# Designing a minibinder for ribosome-binding factor A

The target is ribosome-binding factor A: MKRFNRADRVKSQILRDIQTMLEQELAAKIKGMVTFTDVEISGDLRYATVYYSVLGQEEQKKQAAQYLGGIQKRVQSDLGSLLRLKHTPEIKFAFDPSIERGMRIEQLLNEIEQEKKQSGLDHS

The starting binder is: MSEKAKEVLELAEKYYEKIAKINVEIYLADADDEEDEEEAEREALETAERQKKRALEYLRRKLSQ

Predicted starting complex, target first:
Amino acid sequence: MKRFNRADRVKSQILRDIQTMLEQELAAKIKGMVTFTDVEISGDLRYATVYYSVLGQEEQKKQAAQYLGGIQKRVQSDLGSLLRLKHTPEIKFAFDPSIERGMRIEQLLNEIEQEKKQSGLDHS
Amino acid sequence: MSEKAKEVLELAEKYYEKIAKINVEIYLADADDEEDEEEAEREALETAERQKKRALEYLRRKLSQ
């Protein structure tokens, strides 16, 4: 078994709690798919960056960034009741393009949309 | 369904395979024994499967319009 320090345990707890707390809310509020991919936490446990990826096009990425930015304080407050830390870390969300970028999904969606514009005039 | 639409759906499945592996690794950091490890892995895989199902439904609707 890998030996994990306190930061690794808090990182795990934050990711699990955020997935549970936000899964249905994000599905209802954001048209693309937001998934959380990692958490970085400072050594003093005061700051956490929650990384997310978006499966979708630029509009969905912009919508996700705006929504997640707007709920940062609420998420911190909700986590405070769950984490049982002396101080609840300040939460920030940051976009992580690394997984989606390697798979070309946004590029293919853009190409399909352009093809629909050309053929949509013929069929709608 | 076009070949590009089929490719998008296939790539989306691979996307969630990567998410599942990442989540398993992170969730295991909070496991104290083998029972906790099994639950952490199960939870991470179930979460990724729900996300995949919703994403595929969204993509199929978007691609069929």
């Amino acid at each position: 078994m890998k030996r994990f320090n306190r930061a690794d345990r808090v990182k795990s707890q934050i990711l699990r709690d955020i997935q549970t707390m936000l899964e249905q809310e994000l599905a209802a509020k954001i048209k693309g798919m937001v998934t959380f991919t990692d958490v970085e936490i400072s050594g003093d446990l005061r700051y956490a960056t929650v990384y997310y990826s978006v499966l979708g096009q630029e509009e969905q990425k912009k919508q996700a960034a705006q929504y997640l930015g707007g709920i940062q304080k609420r998420v911190q407050s909700d986590l405070g009741s769950l984490l049982r830390l002396k101080h609840t870390p300040e939460i920030k969300f940051a976009f992580d393009p690394s997984i989606e970028r390697g798979m070309r999904i946004e590029q293919l969606l853009n190409e399909i949309e352009q093809e629909k514009k050309q053929s949509g005039l013929d069929h709608s | 369904m076009s070949e590009k639409a089929k490719e998008v759906l296939e790539l989306a499945e691979k996307y969630y395979e990567k998410i599942a592996k990442i989540n398993v690794e992170i969730y295991l950091a909070d496991a104290d024994d083998e029972e906790d490890e099994e639950e952490a892995e199960r939870e991470a895989l179930e979460t990724a499967e729900r996300q995949k199902k919703r994403a595929l439904e969204y993509l199929r609707r978007k691609l069929s319009q």

All structures here are computed, so every effect on binding is a prediction rather than a measurement.

## Along the target's C-terminal helix

What happens when the binder takes V to L at position 8 and I to K at position 22? It is predicted to bind better and becomes the current lead. V8 touches target L108 and L109, while the longer leucine also reaches I105 and I112. I22 only grazes target T37, whereas lysine forms salt bridges with target D38 and D96. Either replacement could account for the gain.

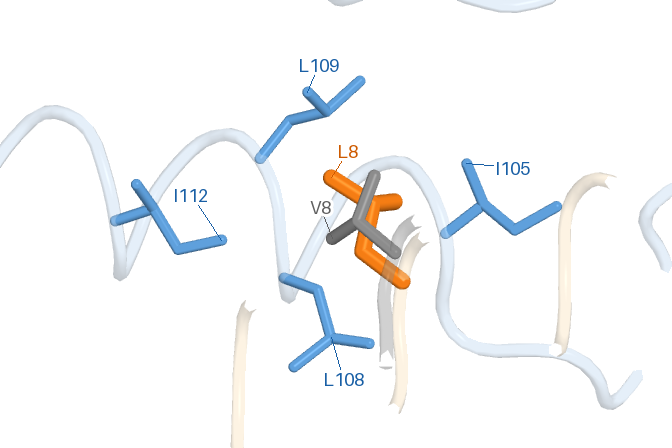
V to L at position 8 beside target I105, L108, L109 and I112, with the old side chain gray, the new one orange and target residues blue. Here and below, any dashes link polar atoms that lie close in one sampled model; the discussion ignores those that don't recur across predictions.

What about K to R at position 4, L to V at 8, A to L at 12 and D to S at 30? This design is predicted to bind worse, so the current lead stays. Arginine keeps the salt bridges to target E111 and E115, but valine withdraws from the hydrophobic patch, and serine gives up bridges to target R9 and R16. Binder L12 only skims target L55, as alanine does.

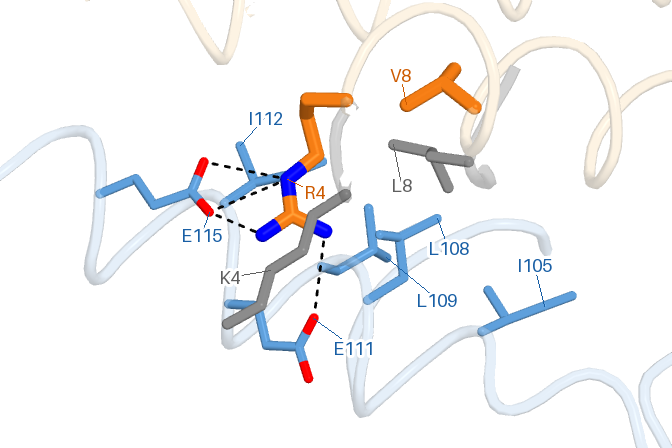
K to R at position 4 and L to V at 8, with target I105, L108, E111, I112 and E115.

How does the binder take L to P at position 8, L to M at 11, R to E at 54 and L to P at 59? Predicted binding is far worse, and the set is dropped. P8 loses most of leucine's packing, and M11 trades target M103 and I105 for L108. E54 puts a negative charge beside target E23, where arginine has a salt bridge. Both prolines also fall within helices, which they probably disrupt.

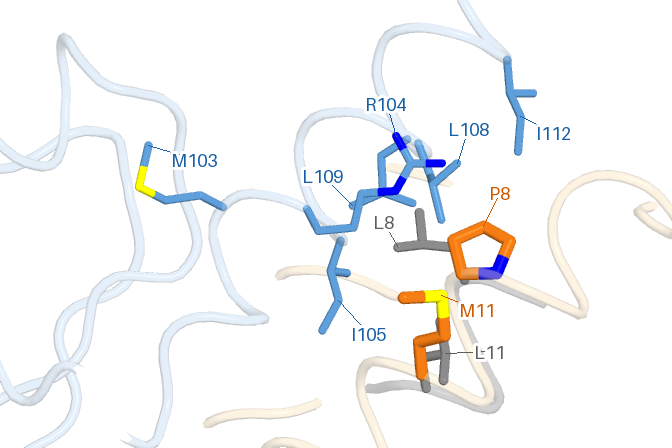
L to M at position 11 and L to P at 8, with target M103, I105, L108 and I112.

What follows from A to I at position 31, R to S at 54, L to G at 59 and L to Y at 63? The design is predicted to bind far worse than the current lead. Serine loses the bridge to target E23 and most contact with M33, and glycine may loosen the binder's second helix. New contacts, from I31 to target K2 and from Y63 to target L109, do not compensate.

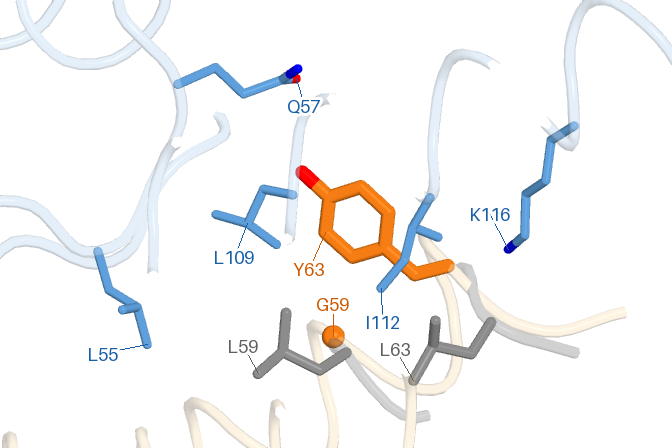
L to Y at position 63 and L to G at 59, near target L55, L109 and I112.

Where does a round of E to K at position 7, L to I at 8, K to I at 22 and T to V at 47 leave us? With a design predicted to bind worse, which is set aside. K7 loses the salt bridge to target R104, and I22 those to target D38 and D96. I8 misses target I105, although V47 gains contact with target Q19. Poorer charge pairing is a plausible cause.

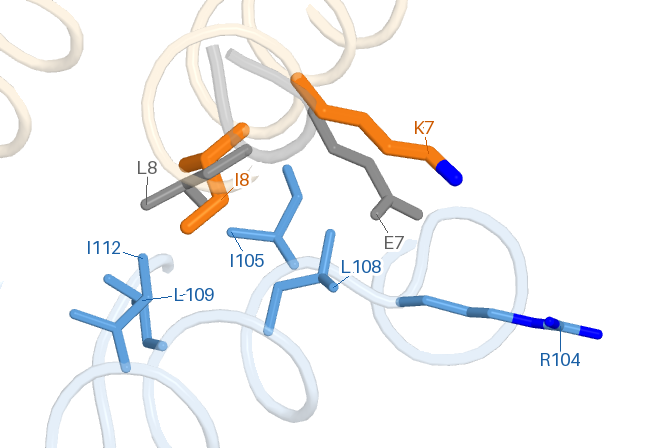
L to I at position 8 and E to K at 7, with target R104, I105, L108, L109 and I112.

What does L to Y at position 63 do alone? Predicted binding is about the same, and leucine stays. Tyrosine keeps the contact with target I112, reaches L109 and hydrogen bonds to E113, while binder K62 loses its hydrogen bond to target Q57. So tyrosine alone is unlikely to explain the earlier setback that includes it.

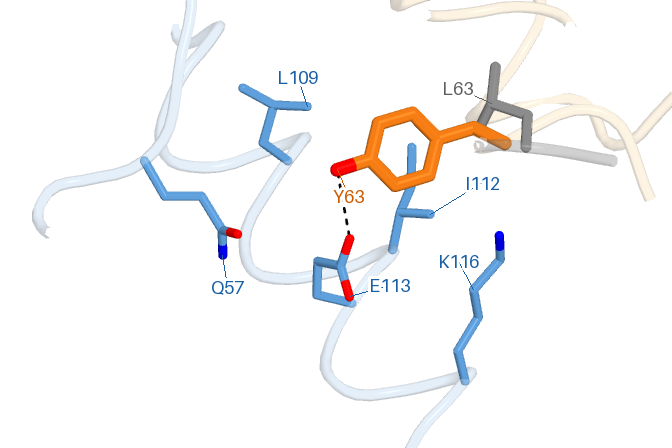
L to Y at position 63, with target Q57, L109, I112 and E113.

## Around target R16, and the binder's tail

Does Y to H at position 27 matter? It leaves predicted binding essentially level and is not kept. Both rings lie against target L15 and R16, and histidine hydrogen bonds to S12 and R16. Meanwhile binder D30 loses its bridge to target R16, and binder D32 its bridge to target R9, so gains and losses may cancel.

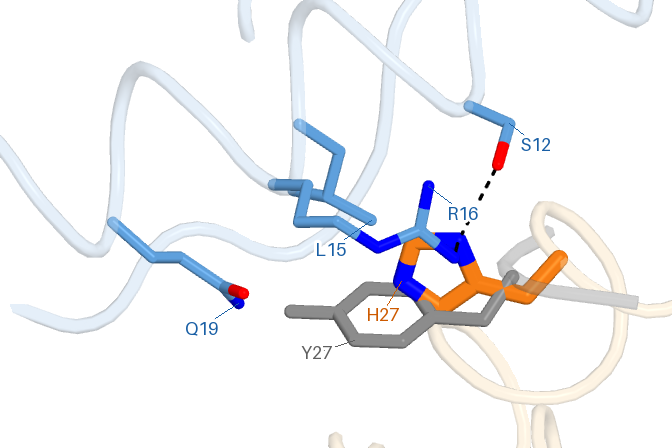
Y to H at position 27, with target S12, L15, R16 and Q19.

And S to K at position 64, near the binder's end? The design is predicted to bind about as well as the current lead, which stays. Either side chain only brushes target K116, leaving little to gain or lose.

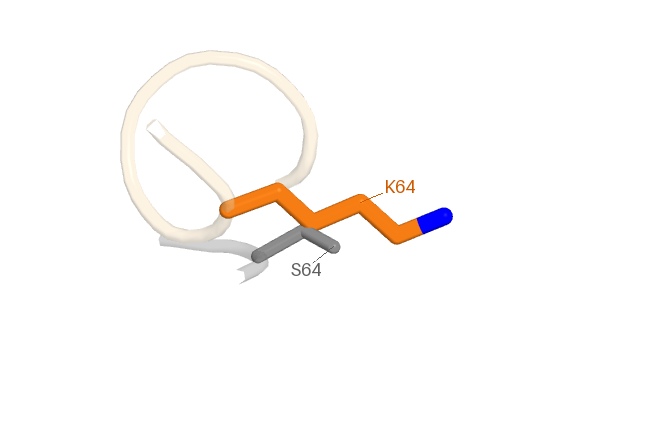
S to K at position 64, with no target residue near enough to draw.

What comes of E to T at position 43? The prediction hardly moves, and glutamate remains. E43 forms a salt bridge with target R16, while threonine makes no lasting contact. That bridge appears dispensable, perhaps because water competes well for exposed charges.

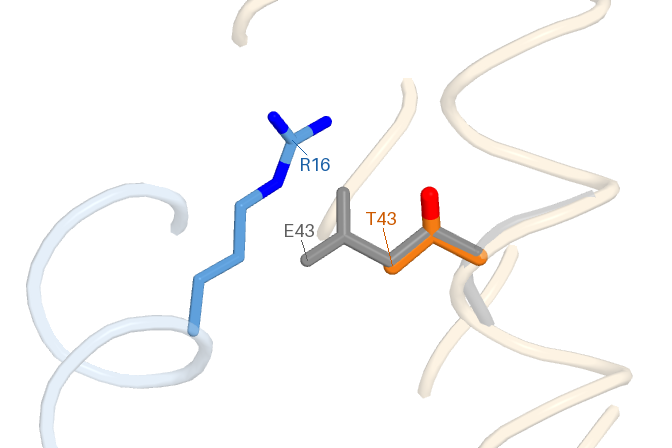
E to T at position 43, beside target R16.

How about Y to F at position 16, D to G at 30, A to G at 31 and A to L at 40? Predicted binding is much the same, and none is carried forward. F16 keeps target L55 and adds T35, while G31 and L40 offer little contact. G30 gives up the bridges to target R9 and R16, though binder E35 now pairs with R16 and may partly compensate.

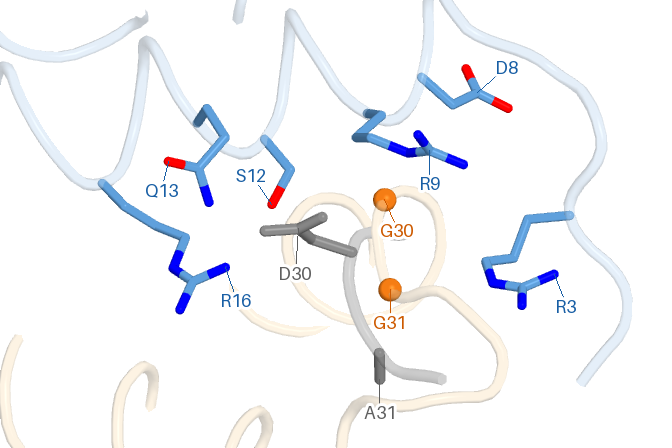
D to G at position 30 and A to G at 31, near target D8, R9, S12 and R16.

## The target's sheet and its borders

What if we make L to I at position 11, Y to R at 15, Y to F at 27 and A to E at 55? This design is predicted to bind far worse and is discarded. Binder Y15 hydrogen bonds to target S53 and the backbone of V54 and L55, and nestles among L55, I99, E100, M103 and I105. Arginine retains only S53, L55 and I99. Binder E55 hydrogen bonds to target T35 but brings a charge against target M33 and L55. Charges on this largely hydrophobic surface probably cost more than the conservative replacements at 11 and 27.

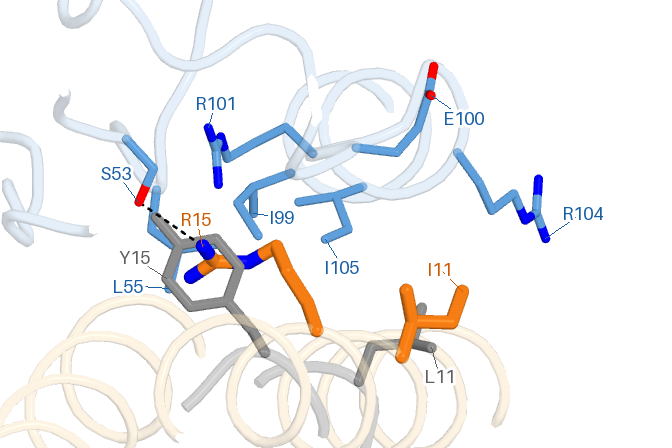
Y to R at position 15 and L to I at 11, with target S53, L55, I99, R104 and I105.

What is the effect of L to A at position 8, Y to F at 15, L to A at 59 and L to M at 63? The binder is predicted to bind worse, and the current lead holds. Lacking the hydroxyl, F15 loses tyrosine's hydrogen bonds and rests against target R101 instead. A8 reaches only target L108. These losses seem to outweigh the contacts that A59 and M63 make with target L109.

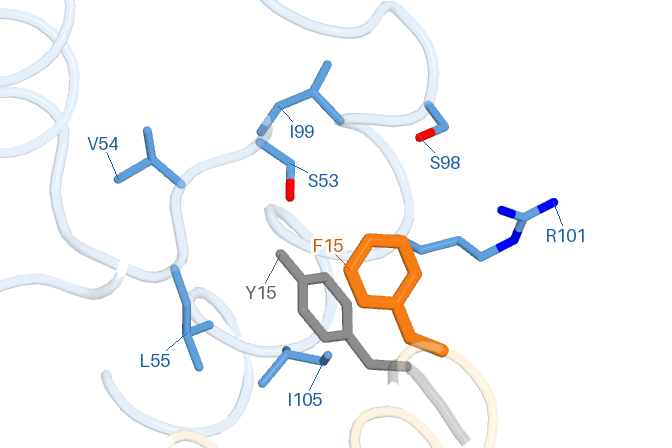
Y to F at position 15, with target S53, V54, L55, I99 and R101.

What would you expect from A to G at position 55? It is predicted to bind better, and this design becomes the current lead. Alanine sits against target M33, while glycine scarcely meets target M33 or L55, so its own contacts do not explain the gain. Removing the methyl group may let the helices settle differently, since binder Y15 now presses against target S53 and binder L59 against target L109.

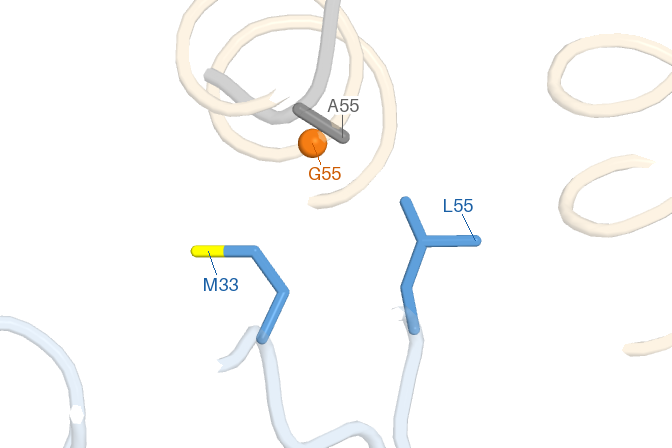
A to G at position 55, beside target M33 and L55.

How does that design respond to Y to G at position 16, Y to M at 27, E to D at 43 and R to E at 50? It is predicted to bind far worse, so all are dropped. G16 loses target L55, and M27 loses target L15. D43 preserves the bridge to target R16, but E50 turns attraction to target E23 into likely repulsion. This round cannot separate those costs.

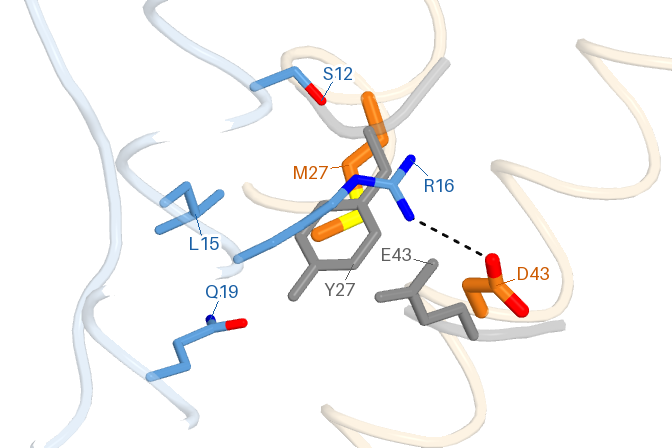
Y to M at position 27 and E to D at 43, with target S12, L15, R16 and Q19.

What about Y to F at position 16, A to I at 48, Q to H at 51 and Y to W at 58? Together they are predicted to bind better, and all enter the current lead. F16 adds target M33 to its contact with L55, while I48 makes only glancing contact. H51 exchanges glutamine's hydrogen bond to target Q19 for bonds to T35 and the V34 backbone. W58 leaves target K31 and M33 to span G32, G56, Q60 and L109. A closer fit around the sheet may explain the gain, which comes even as binder R54 loses its bridge to target E23.

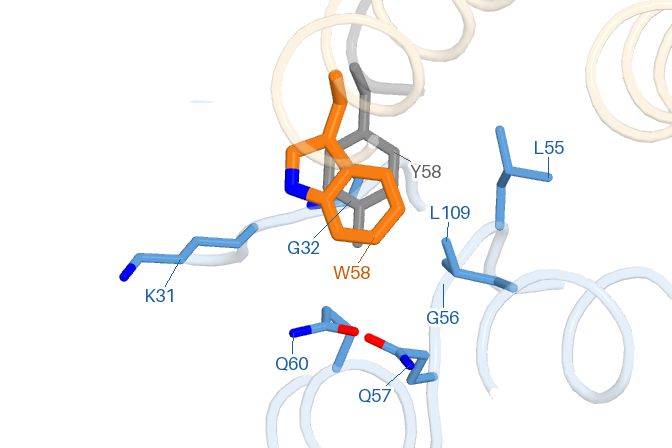
Y to W at position 58, with target K31, G32, G56, Q60 and L109.

Does R to M at position 54 make a difference? Hardly any is predicted, and arginine stays. R54 now lies against target A27 and M33 without a salt bridge, and methionine offers similar packing against E23 and M33. A positive charge seems unnecessary here.

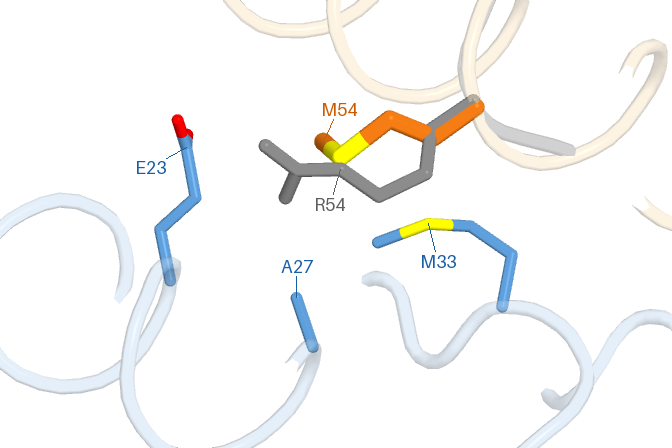
R to M at position 54, with target E23, A27 and M33.

What happens with E to L at position 7, D to G at 30, H to N at 51 and K to V at 62? Predicted binding is about unchanged, and the current lead stands. L7 loses the bridge to target R104, G30 those to target R9 and R16, and V62 the one to target E113. N51 still touches target M33 and T35, without histidine's hydrogen bonds. New contacts, such as binder Y27 bonding to target Q19, may compensate, or the lost ones may contribute little.

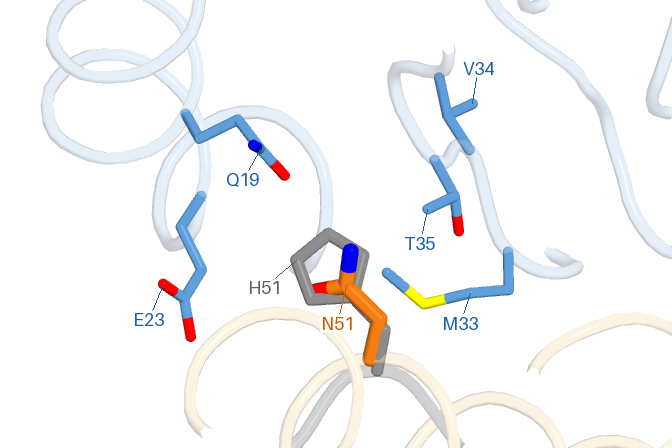
H to N at position 51, with target M33, V34 and T35.

## The whole interface

The best design, predicted with a confidently modelled interface to bind far better than the start, is: MSEKAKELLELAEKYFEKIAKKNVEIYLADADDEEDEEEAEREALETIERHKKRGLEWLRRKLSQ

It carries L8, F16, K22, I48, H51, G55 and W58 as its replacements.

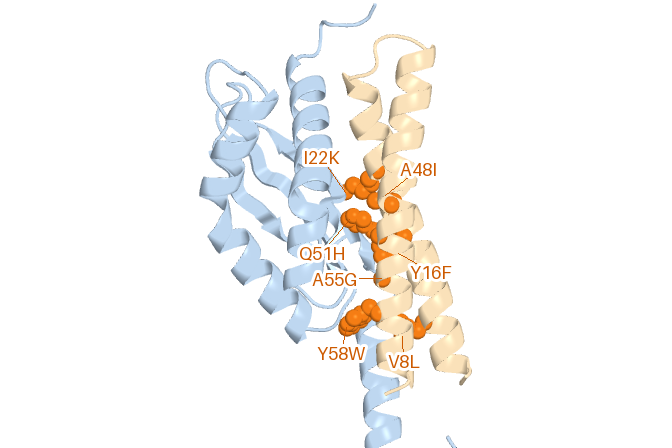
The final complex, with the target pale blue, the binder pale orange and side chains that differ from the start as orange spheres.

So what does this target want? On the binder's first helix, the predictions favor leucine at 8 for the hydrophobic face of the target's C-terminal helix, tyrosine at 15 for packing and hydrogen bonds around target S53 to L55, an aromatic ring at 16, and lysine at 22 facing target D38 and D96. On the second helix they favor glycine at 55, the only gain traced to a single replacement, along with I48, H51 and W58, whose individual shares are unknown.

The predictions tolerate histidine at binder position 27, methionine at 54, tyrosine at 63, lysine at 64 and loss of the acid at 30 or 43. Judging from combined replacements, they disfavor prolines within the helices, smaller side chains at 8, loss of tyrosine at 15, a charge at 55, and acids at 50 or 54 facing target E23.